Reading side-chain changes in an antibody designed against a Gp49 family protein

The target is a Gp49 family protein from Pasteurella, possibly a single domain of it. The site is mostly helical, mixing charged and hydrophobic side chains, with a strand and a loop along one edge.

The target sequence is: MKNYLTKEYLESLVVKTEYHRLTQSLTVCVLTLKNGFEVLGQSAVADPNNYNQEIGENIAYEDAFGKIWQLEGYFLKTKISKNQ

The starting binder is an antibody Fv with these heavy and light chains: VH: QVQLQQSGAEVKKPGSSVKVSCKASGGSFSNSVISWVRQAPGQGLEWMGGILPKYNYPNYAQKFQGRVTITADESTSTAYMELSSLRSEDTAVYYCAQRYLLDYEEDYWGKGTLVTVSS VL: SYVLTQPPSASGTPGQRVAISCSGSNSNIGLGPVHWYQQLPGAAPKLLIYSFFLRVSGVPDRFSGSNSGTSASLAISRLQSEDEADYYCAAYIISLLLAVFGGGTKVTVL

Computed backbone of the complex, before any changes:
């Protein structure tokens, strides 16, 4: 058991990635984790003239992935506290 | 080892422009966000804007919209910040900071560039 | 509006615990995860804590972060003279490619 998280470990938890463009400036990313939990991220590009599907998907993915850091951070703290 | 080398100090007159450079070495430039953050003497940190270098895609704090331009050149691993219509209150140390995508622990700062605006 | 509010100062004697709050403008830290930076005199800021409570490798365990409702907190236990610095909270609003810093807290070690 590790007392720290890595990007590589968190990436390994993601089993499905979906993208949905809801408007000209709004892209949503859904990450499905190994345990079936789903995490949402979004990209709300401020300038629609700069919209690019790849940029929108990248930002939305980053937004969703940031939430995994927080969730797995909480889970790690819970595991450590149970071993005390 | 990741290092951010910023261009040297500058003295500017009101109404002119300044362009500060930030060269990244020892890390992944394209898989990061480069931010520009300034600090006036005795004051706190103020985020000005950032850029995704892979896409040359910037965004700016509303306060600086229209006066700041941030660009990136992947071939030289260098980001630039240009601030126009300088005023005395723009006197500050200007930092570039690199944060890796998806890896929040990887966060690196340049040493800062002093820009002095005086008549 | 995207504002993070910190107390302007905090102080303690060696061995004490000092805590610094960071509050969002809408009583909501929903801007994104909060990070904590230390800025020693004359130096660039350095990341200590990311995503509310995850400590950067090499940062002493006497630095800890937490969140509670609408705010985040940085605590320095077993305060030491080298902890005298300015401390900033920051939030990255990834969906908008934006960031905001708190006003900073000067920690003085008496």
């Amino acid at each position: 058991m590790k007392n720290y998280l890595t990007k590589e470990y968190l990436e390994s938890l993601v089993v499905k990635t979906e993208y949905h463009r809801l408007t000209q400036s709004l892209t949503v990313c859904v990450l499905t984790l190994k345990n079936g939990f789903e995490v949402l991220g979004q990209s709300a590009v401020a300038d629609p003239n700069n919209y690019n599907q790849e940029i929108g998907e990248n930002i939305a993915y980053e937004d969703a992935f940031g939430k995994i850091w927080q969730l797995e951070g909480y889970f790690l703290k819970t595991k450590i506290s149970k071993n005390q | 080892q990741v290092q951010l080398q910023q261009s040297g100090a500058e003295v500017k007159k009101p109404g002119s422009s300044v362009k500060v450079s930030c060269k990244a070495s020892g890390g992944s430039f394209s898989n990061s966000v480069i931010s520009w953050v300034r600090q006036a003497p005795g004051q706190g940190l103020e985020w000005m804007g950032g850029i995704l270098p892979k896409y040359n895609y910037p965004n700016y704090a509303q306060k600086f919209q229209g006066r700041v331009t941030i660009t990136a050149d992947e071939s030289t691993s260098t980001a630039y910040m240009e601030l126009s219509s300088l005023r005395s209150e723009d006197t500050a140390v200007y930092y570039c900071a690199q944060r890796y995508l998806l890896d929040y622990e990887e966060d690196y700062w340049g040493k800062g560039t002093l820009v002095t605006v005086s008549s | 509006s995207y504002v993070l509010t910190q107390p302007p100062s905090a102080s303690g004697t060696p061995g004490q615990r000092v805590a610094i709050s960071c509050s969002g403008s809408n009583s909501n830290i929903g801007l994104g995860p909060v990070h904590w930076y230390q800025q020693l005199p004359g130096a660039a800021p350095k990341l200590l804590i990311y995503s509310f409570f995850l400590r950067v490798s090499g940062v002493p365990d006497r630095f800890s972060g937490s969140n509670s409702g609408t705010s985040a907190s940085l605590a320095i236990s077993r305060l030491q003279s080298e902890d005298e610095a300015d401390y900033y909270c920051a939030a990255y609003i990834i969906s908008l490619l934006l960031a905001v810093f708190g006003g900073g807290t000067k920690v003085t070690v008496l």

All structures and effects on binding described here are computed, not measured. Numbering is sequential along each chain. Binder residues are marked heavy or light, and all others belong to the target. Each variant is made from the working design, the best so far, and its substitutions carry forward only if it improves on that design.

True or false: heavy Leu101 to Ile with light Ile94 to Val would cost the antibody some binding? False; binding is predicted to be retained. Heavy Ile101 rests on the target's Glu62 as leucine does, and light Val94 still meets Glu62 and Asp63. These similar hydrocarbon side chains seem to do the same job, and the working design stands.

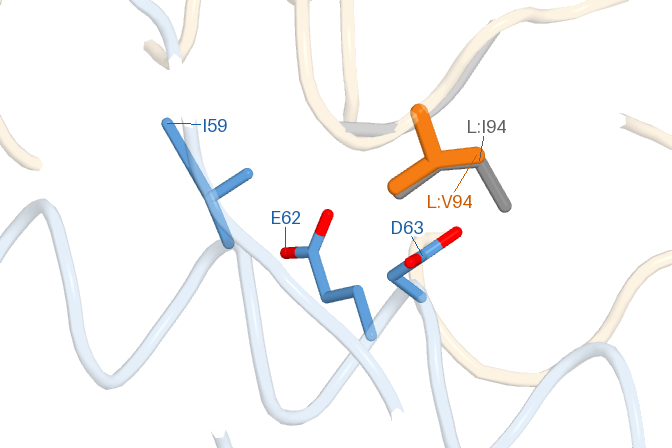
Light Ile94 to Val is shown near Ile59, Glu62 and Asp63, with the old side chain gray, the new one orange and target residues blue. The close-ups each come from a single predicted structure, whose polar contacts are dashed; only those that persist from model to model count as bonds in the text.

Is light Pro33 to Tyr good or bad for binding? Good, according to the prediction. Proline at this CDR-L1 position makes no lasting contact, whereas tyrosine lies against Gly66 and Gln70 and hydrogen-bonds to the backbone of Lys67. Glycine leaves an open patch on a helix, which probably suits a flat ring with a polar tip. Light Tyr33 joins the working design.

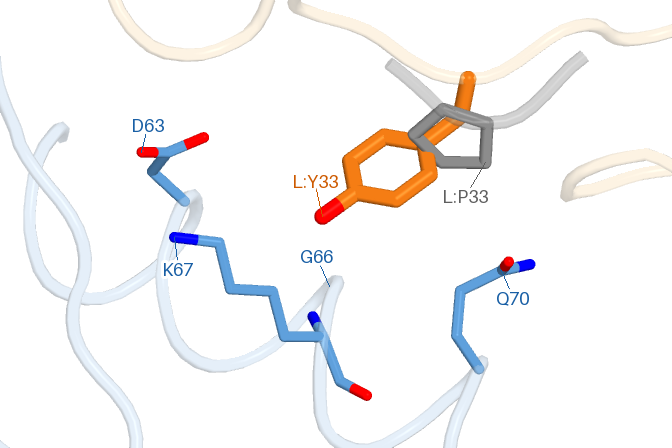
Light Pro33 to Tyr is shown with the target's Asp63, Gly66, Lys67 and Gln70.

How would heavy Tyr55 to Leu change engagement with the target? It greatly weakens predicted engagement. This CDR-H2 tyrosine covers Glu54, Ile55 and Asn58, and with leucine the antibody cannot be placed reliably on the target. The broad ring may matter, but there are no dependable new contacts to show why.

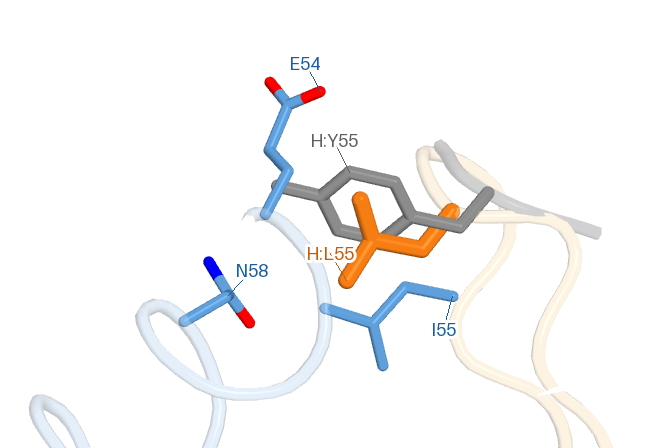
Heavy Tyr55 to Leu is overlaid on the earlier design's pose, beside Glu54, Ile55 and Asn58.

If light Ile94 to Val were made alone, would the antibody lose grip? No, its modelled grip stays about the same. Either side chain at this CDR-L3 position touches Glu62 and Asp63, so isoleucine's extra carbon appears dispensable. The working design keeps isoleucine.

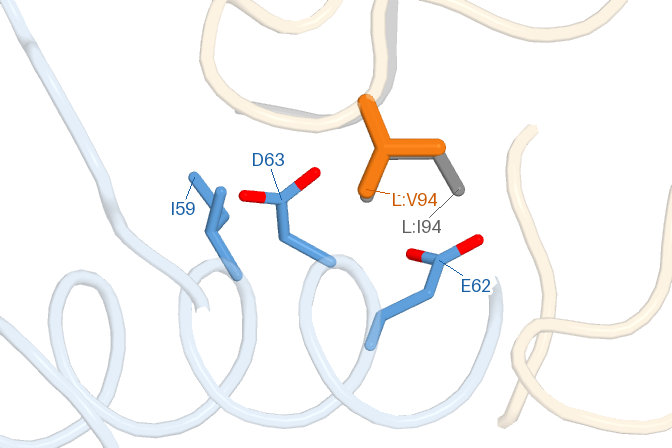
Light Ile94 to Val appears with the target's Ile59, Glu62 and Asp63.

True or false: heavy Ile34 to Val would sacrifice some binding? False; computed binding holds. Neither residue at this CDR-H1 position has a steady contact with the target, which likely explains why trimming it matters little.

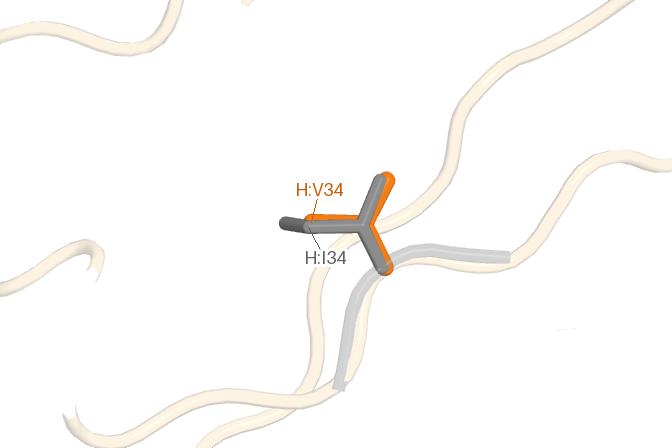
Heavy Ile34 to Val is shown with no target residue close enough to draw.

Good or bad for binding: heavy Tyr55 to Arg together with light Tyr33 to Val? Bad, by a large predicted margin, and no trustworthy arrangement of the complex emerges. The pair removes one ring from Glu54, Ile55 and Asn58 and another from Gly66, Lys67 and Gln70. Flexible, charged arginine and short valine may both be poor replacements, but their effects cannot be separated.

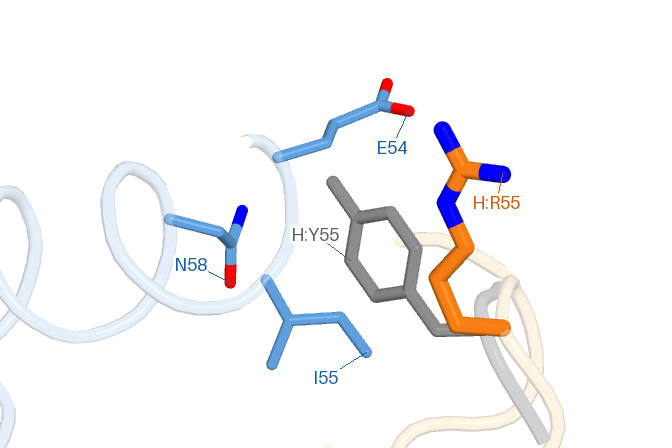
Heavy Tyr55 to Arg is superimposed on the earlier pose, near Glu54, Ile55 and Asn58.

What would heavy Tyr104 to Phe do to engagement? It leaves predicted engagement essentially unchanged. This CDR-H3 ring sits against Gly66 and Trp69 with or without its hydroxyl, suggesting that the ring supplies the useful contact. The substitution is not carried forward here.

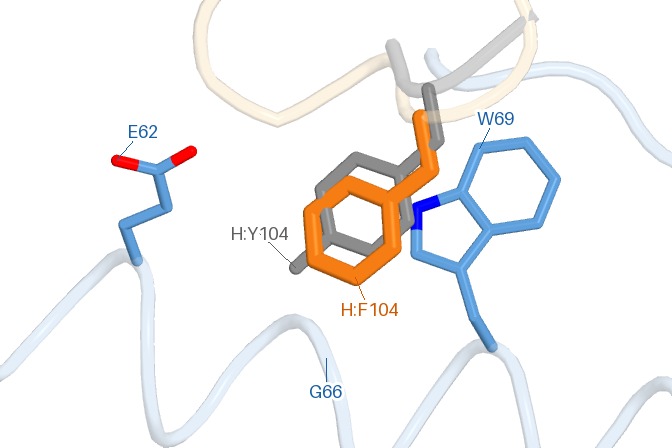
Heavy Tyr104 to Phe is drawn with the target's Glu62, Gly66 and Trp69.

Would a variant with heavy Leu52 to Ser, heavy Arg99 to Lys and light Tyr50 to Asp lose grip? Yes, its grip is expected to loosen sharply, and its position on the target becomes uncertain. In the working design, heavy Leu52 meets Ile59, heavy Arg99 forms a salt bridge with Glu62, and light Tyr50, in the framework, rests on Trp69. Serine and aspartate give up hydrophobic surface, while lysine keeps the charge but alters its geometry. Any of these could contribute.

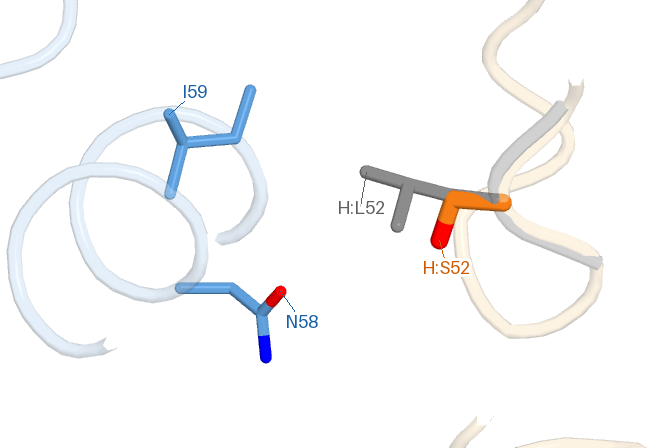
Heavy Leu52 to Ser is laid over the earlier pose, next to Asn58 and Ile59.

True or false: heavy Leu101 to Phe with light Leu96 to Glu would cost some binding? False; the antibody gains predicted binding. In CDR-H3, heavy Phe101 keeps the contact with Glu62 and also reaches Asn58. Nearby, heavy Leu102 picks up Glu11 and further backbone hydrogen bonding to Glu62, and heavy Tyr104 settles against Glu62. In CDR-L3, light Leu96 rests on Ala44, whereas glutamate only grazes Ala44 and Val45. The larger ring may seat the heavy loop better, though neither substitution is tested alone. Both enter the working design.

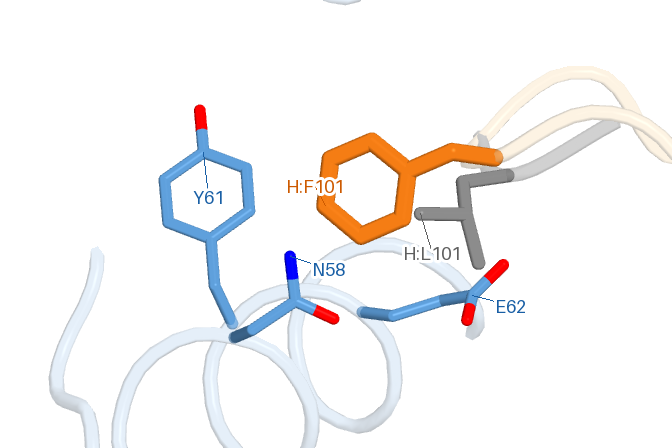
Heavy Leu101 to Phe is shown with the target's Asn58, Tyr61 and Glu62.

Is light Leu54 to Phe good or bad for binding? Neither, as modelled. This CDR-L2 residue keeps Trp69 and adds Leu5 and Gly73, while light Ser51 gains a backbone hydrogen bond to Gln70 and light Ser95 meets Asp63. However, heavy Tyr104 leaves Gly66, light Phe52 leaves Gln70, and light Tyr33 loses a hydrogen bond to the Asp63 backbone. Gains and losses seem to cancel, and leucine stays.

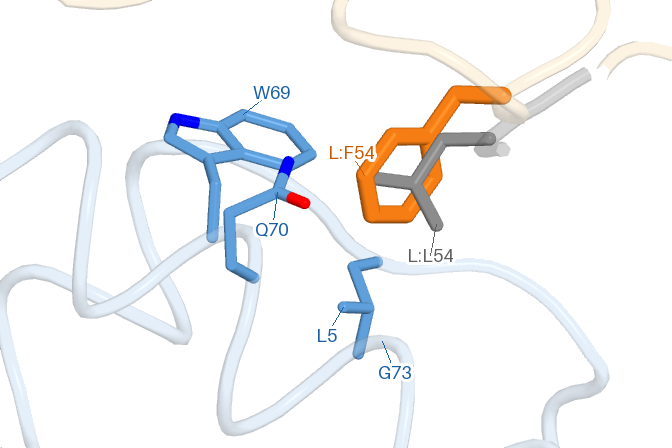
Light Leu54 to Phe appears among the target's Leu5, Trp69, Gln70 and Gly73.

How would heavy Tyr55 to Leu combined with light Ile94 to Val change engagement? It weakens computed engagement. Both new residues keep their predecessors' partners and heavy Tyr57 gains Ile59, but heavy Leu102 loses Glu11 and some backbone hydrogen bonding to Glu62. Given the earlier single substitutions, heavy Leu55 is the likelier cause. Touching Glu54, Ile55 and Asn58 is apparently not the same as covering them with a ring.

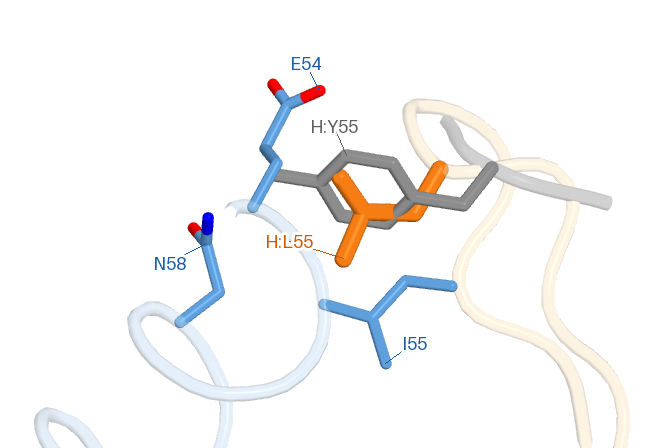
Heavy Tyr55 to Leu is drawn with the target's Glu54, Ile55 and Asn58.

If heavy Val33 to Ile were made, would the grip loosen? No, the predicted grip is much the same. Both side chains at this CDR-H1 position merely brush Glu62, so the added carbon seems to find nothing more to hold.

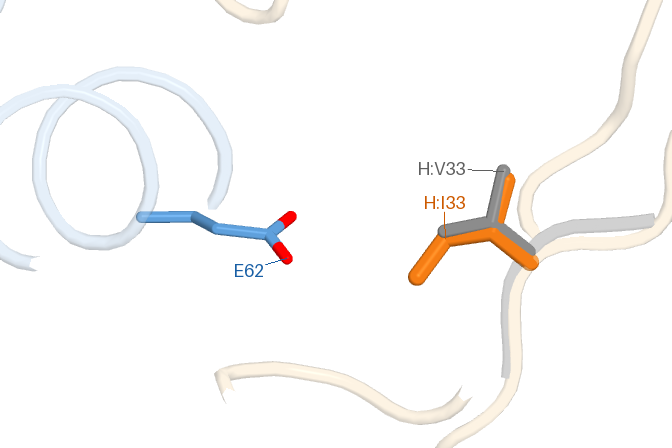
Heavy Val33 to Ile is shown beside the target's Glu62.

True or false: heavy Tyr57 to Gln, heavy Leu102 to Val and light Tyr33 to Arg would together cost binding? True; much of the predicted binding is lost, and the complex has no reliable structure. Before the change, heavy Tyr57 covers Val45, Asn50 and Ile55, heavy Leu102 nestles among Lys7, Glu11, Tyr61, Glu62 and Phe65, and light Tyr33 lies over Gly66 and Gln70. Removing two rings and shortening the leucine plausibly spoils the fit, but no single substitution can be blamed.

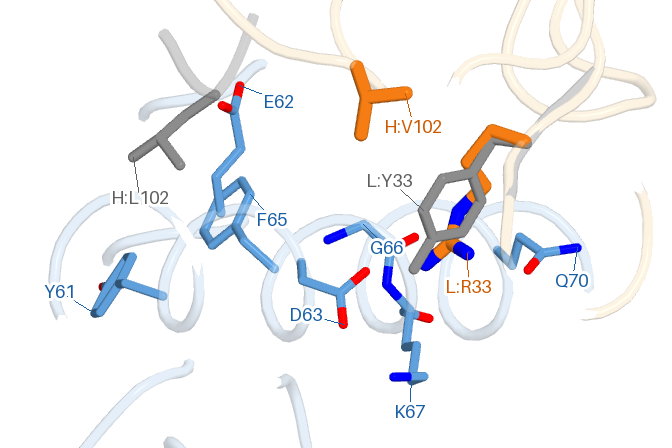
Heavy Leu102 to Val and light Tyr33 to Arg are overlaid on the earlier pose, with target residues including Tyr61, Glu62, Phe65, Gly66 and Gln70.

Good or bad for binding: heavy Tyr55 to Phe, heavy Tyr104 to Phe and light Ile94 to Val? Good, in the prediction. All three keep their packing partners, although heavy Phe104 lacks the tyrosine's hydrogen bond to the Glu62 backbone. Light Tyr33 gains a hydrogen bond to Asp63 and loses one to the Lys67 backbone, and heavy Asp103 eases off Lys7. These shifts do not clearly explain the gain. The last two substitutions are neutral alone in an earlier design, but heavy Phe55 is never isolated, so the credit goes to the set. All three join the working design.

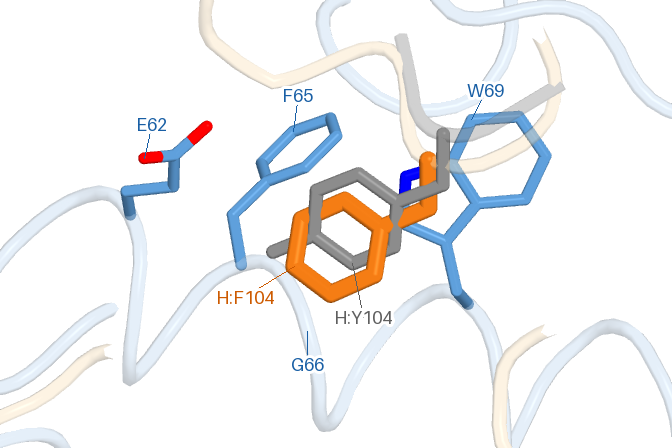
Heavy Tyr104 to Phe appears with the target's Glu62, Phe65, Gly66 and Trp69.

How would heavy Arg99 to Gln with heavy Asp103 to Leu affect engagement? It severely weakens modelled engagement. Neutral glutamine loses the salt bridge to Glu62 and finds no steady partner. Heavy Leu103 leans on Lys7, which aspartate only skims, and light Tyr33 regains its bond to the Lys67 backbone. Yet heavy Phe101 loses Asn58, heavy Leu102 loses Glu11 and heavy Phe104 loses Glu62. The salt bridge may anchor all of CDR-H3, though the paired substitution leaves this unproven.

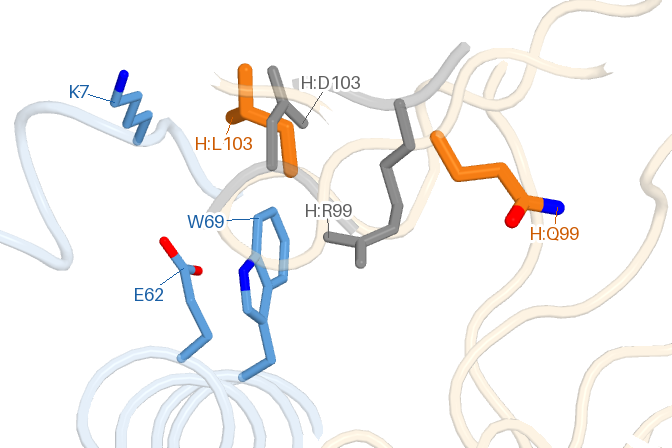
Heavy Asp103 to Leu and heavy Arg99 to Gln are shown with Lys7, Glu62 and Trp69.

Would the light Leu97 to Phe variant lose grip? No, its grip is expected to stay about level. Leucine at this CDR-L3 position scarcely reaches Val45, and phenylalanine makes only glancing contact with Val45 and Ile59, probably too little to matter.

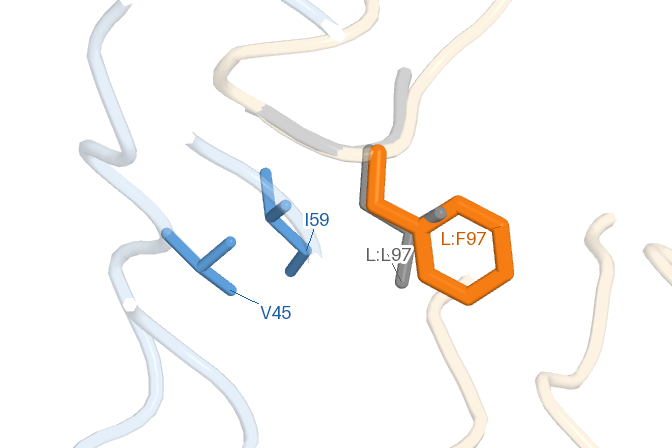
Light Leu97 to Phe is drawn near the target's Val45 and Ile59.

True or false: light Phe53 to Ala would cost some binding? False; predicted binding is retained. This CDR-L2 ring lies on Gln70, Gly73 and Tyr74, while alanine just brushes Lys77. The contacts do not explain the tolerance, a reminder that a visible contact need not be an important one.

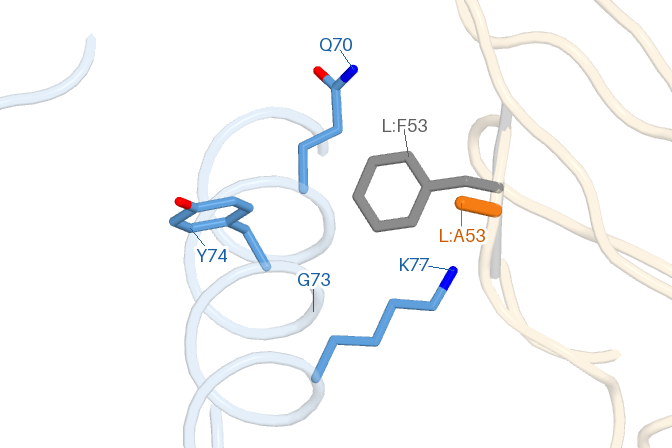
Light Phe53 to Ala is shown with the target's Gln70, Gly73, Tyr74 and Lys77.

The best design overall carries heavy Phe55, Phe101 and Phe104 with light Tyr33, Val94 and Glu96. It is predicted to bind far better than the start, and its interface is modelled with confidence.

Its sequence is: VH: QVQLQQSGAEVKKPGSSVKVSCKASGGSFSNSVISWVRQAPGQGLEWMGGILPKFNYPNYAQKFQGRVTITADESTSTAYMELSSLRSEDTAVYYCAQRYFLDFEEDYWGKGTLVTVSS VL: SYVLTQPPSASGTPGQRVAISCSGSNSNIGLGYVHWYQQLPGAAPKLLIYSFFLRVSGVPDRFSGSNSGTSASLAISRLQSEDEADYYCAAYIVSELLAVFGGGTKVTVL

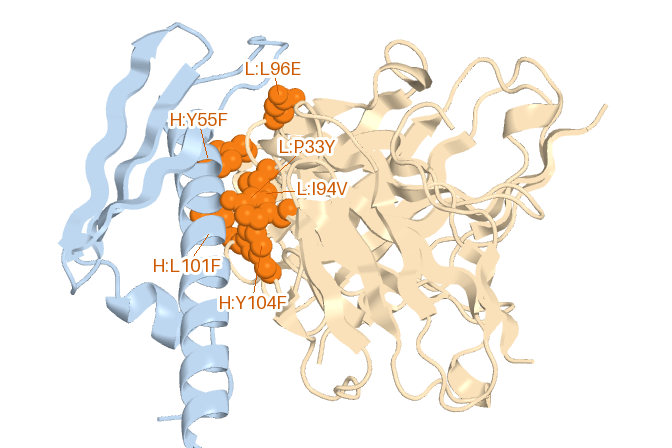
The whole final complex shows the target in pale blue, the binder in pale orange and side chains that differ from the start as orange spheres.

What, then, does this target want? The predictions favor aromatic rings along its helical face: light Tyr33 over Gly66, where it can also hydrogen-bond, and tyrosine or phenylalanine at heavy 55 and heavy 104. With less certainty, because the evidence comes from combined substitutions, they favor heavy Arg99 paired with Glu62, heavy Phe101 accompanied by light Glu96, and heavy Leu102 tucked beside Tyr61 and Phe65. The same caution applies to keeping the hydrophobic surfaces of heavy Leu52, heavy Tyr57 and light Tyr50.

Small hydrocarbon swaps at heavy 33, heavy 34 and light 94, extra bulk at light 54 or light 97, and losing the ring at light 53 each make little predicted difference. The predictions argue against giving up the ring at heavy 55 or light 33, and against combinations that remove the charge facing Glu62 or shrink the hydrophobic contacts around it.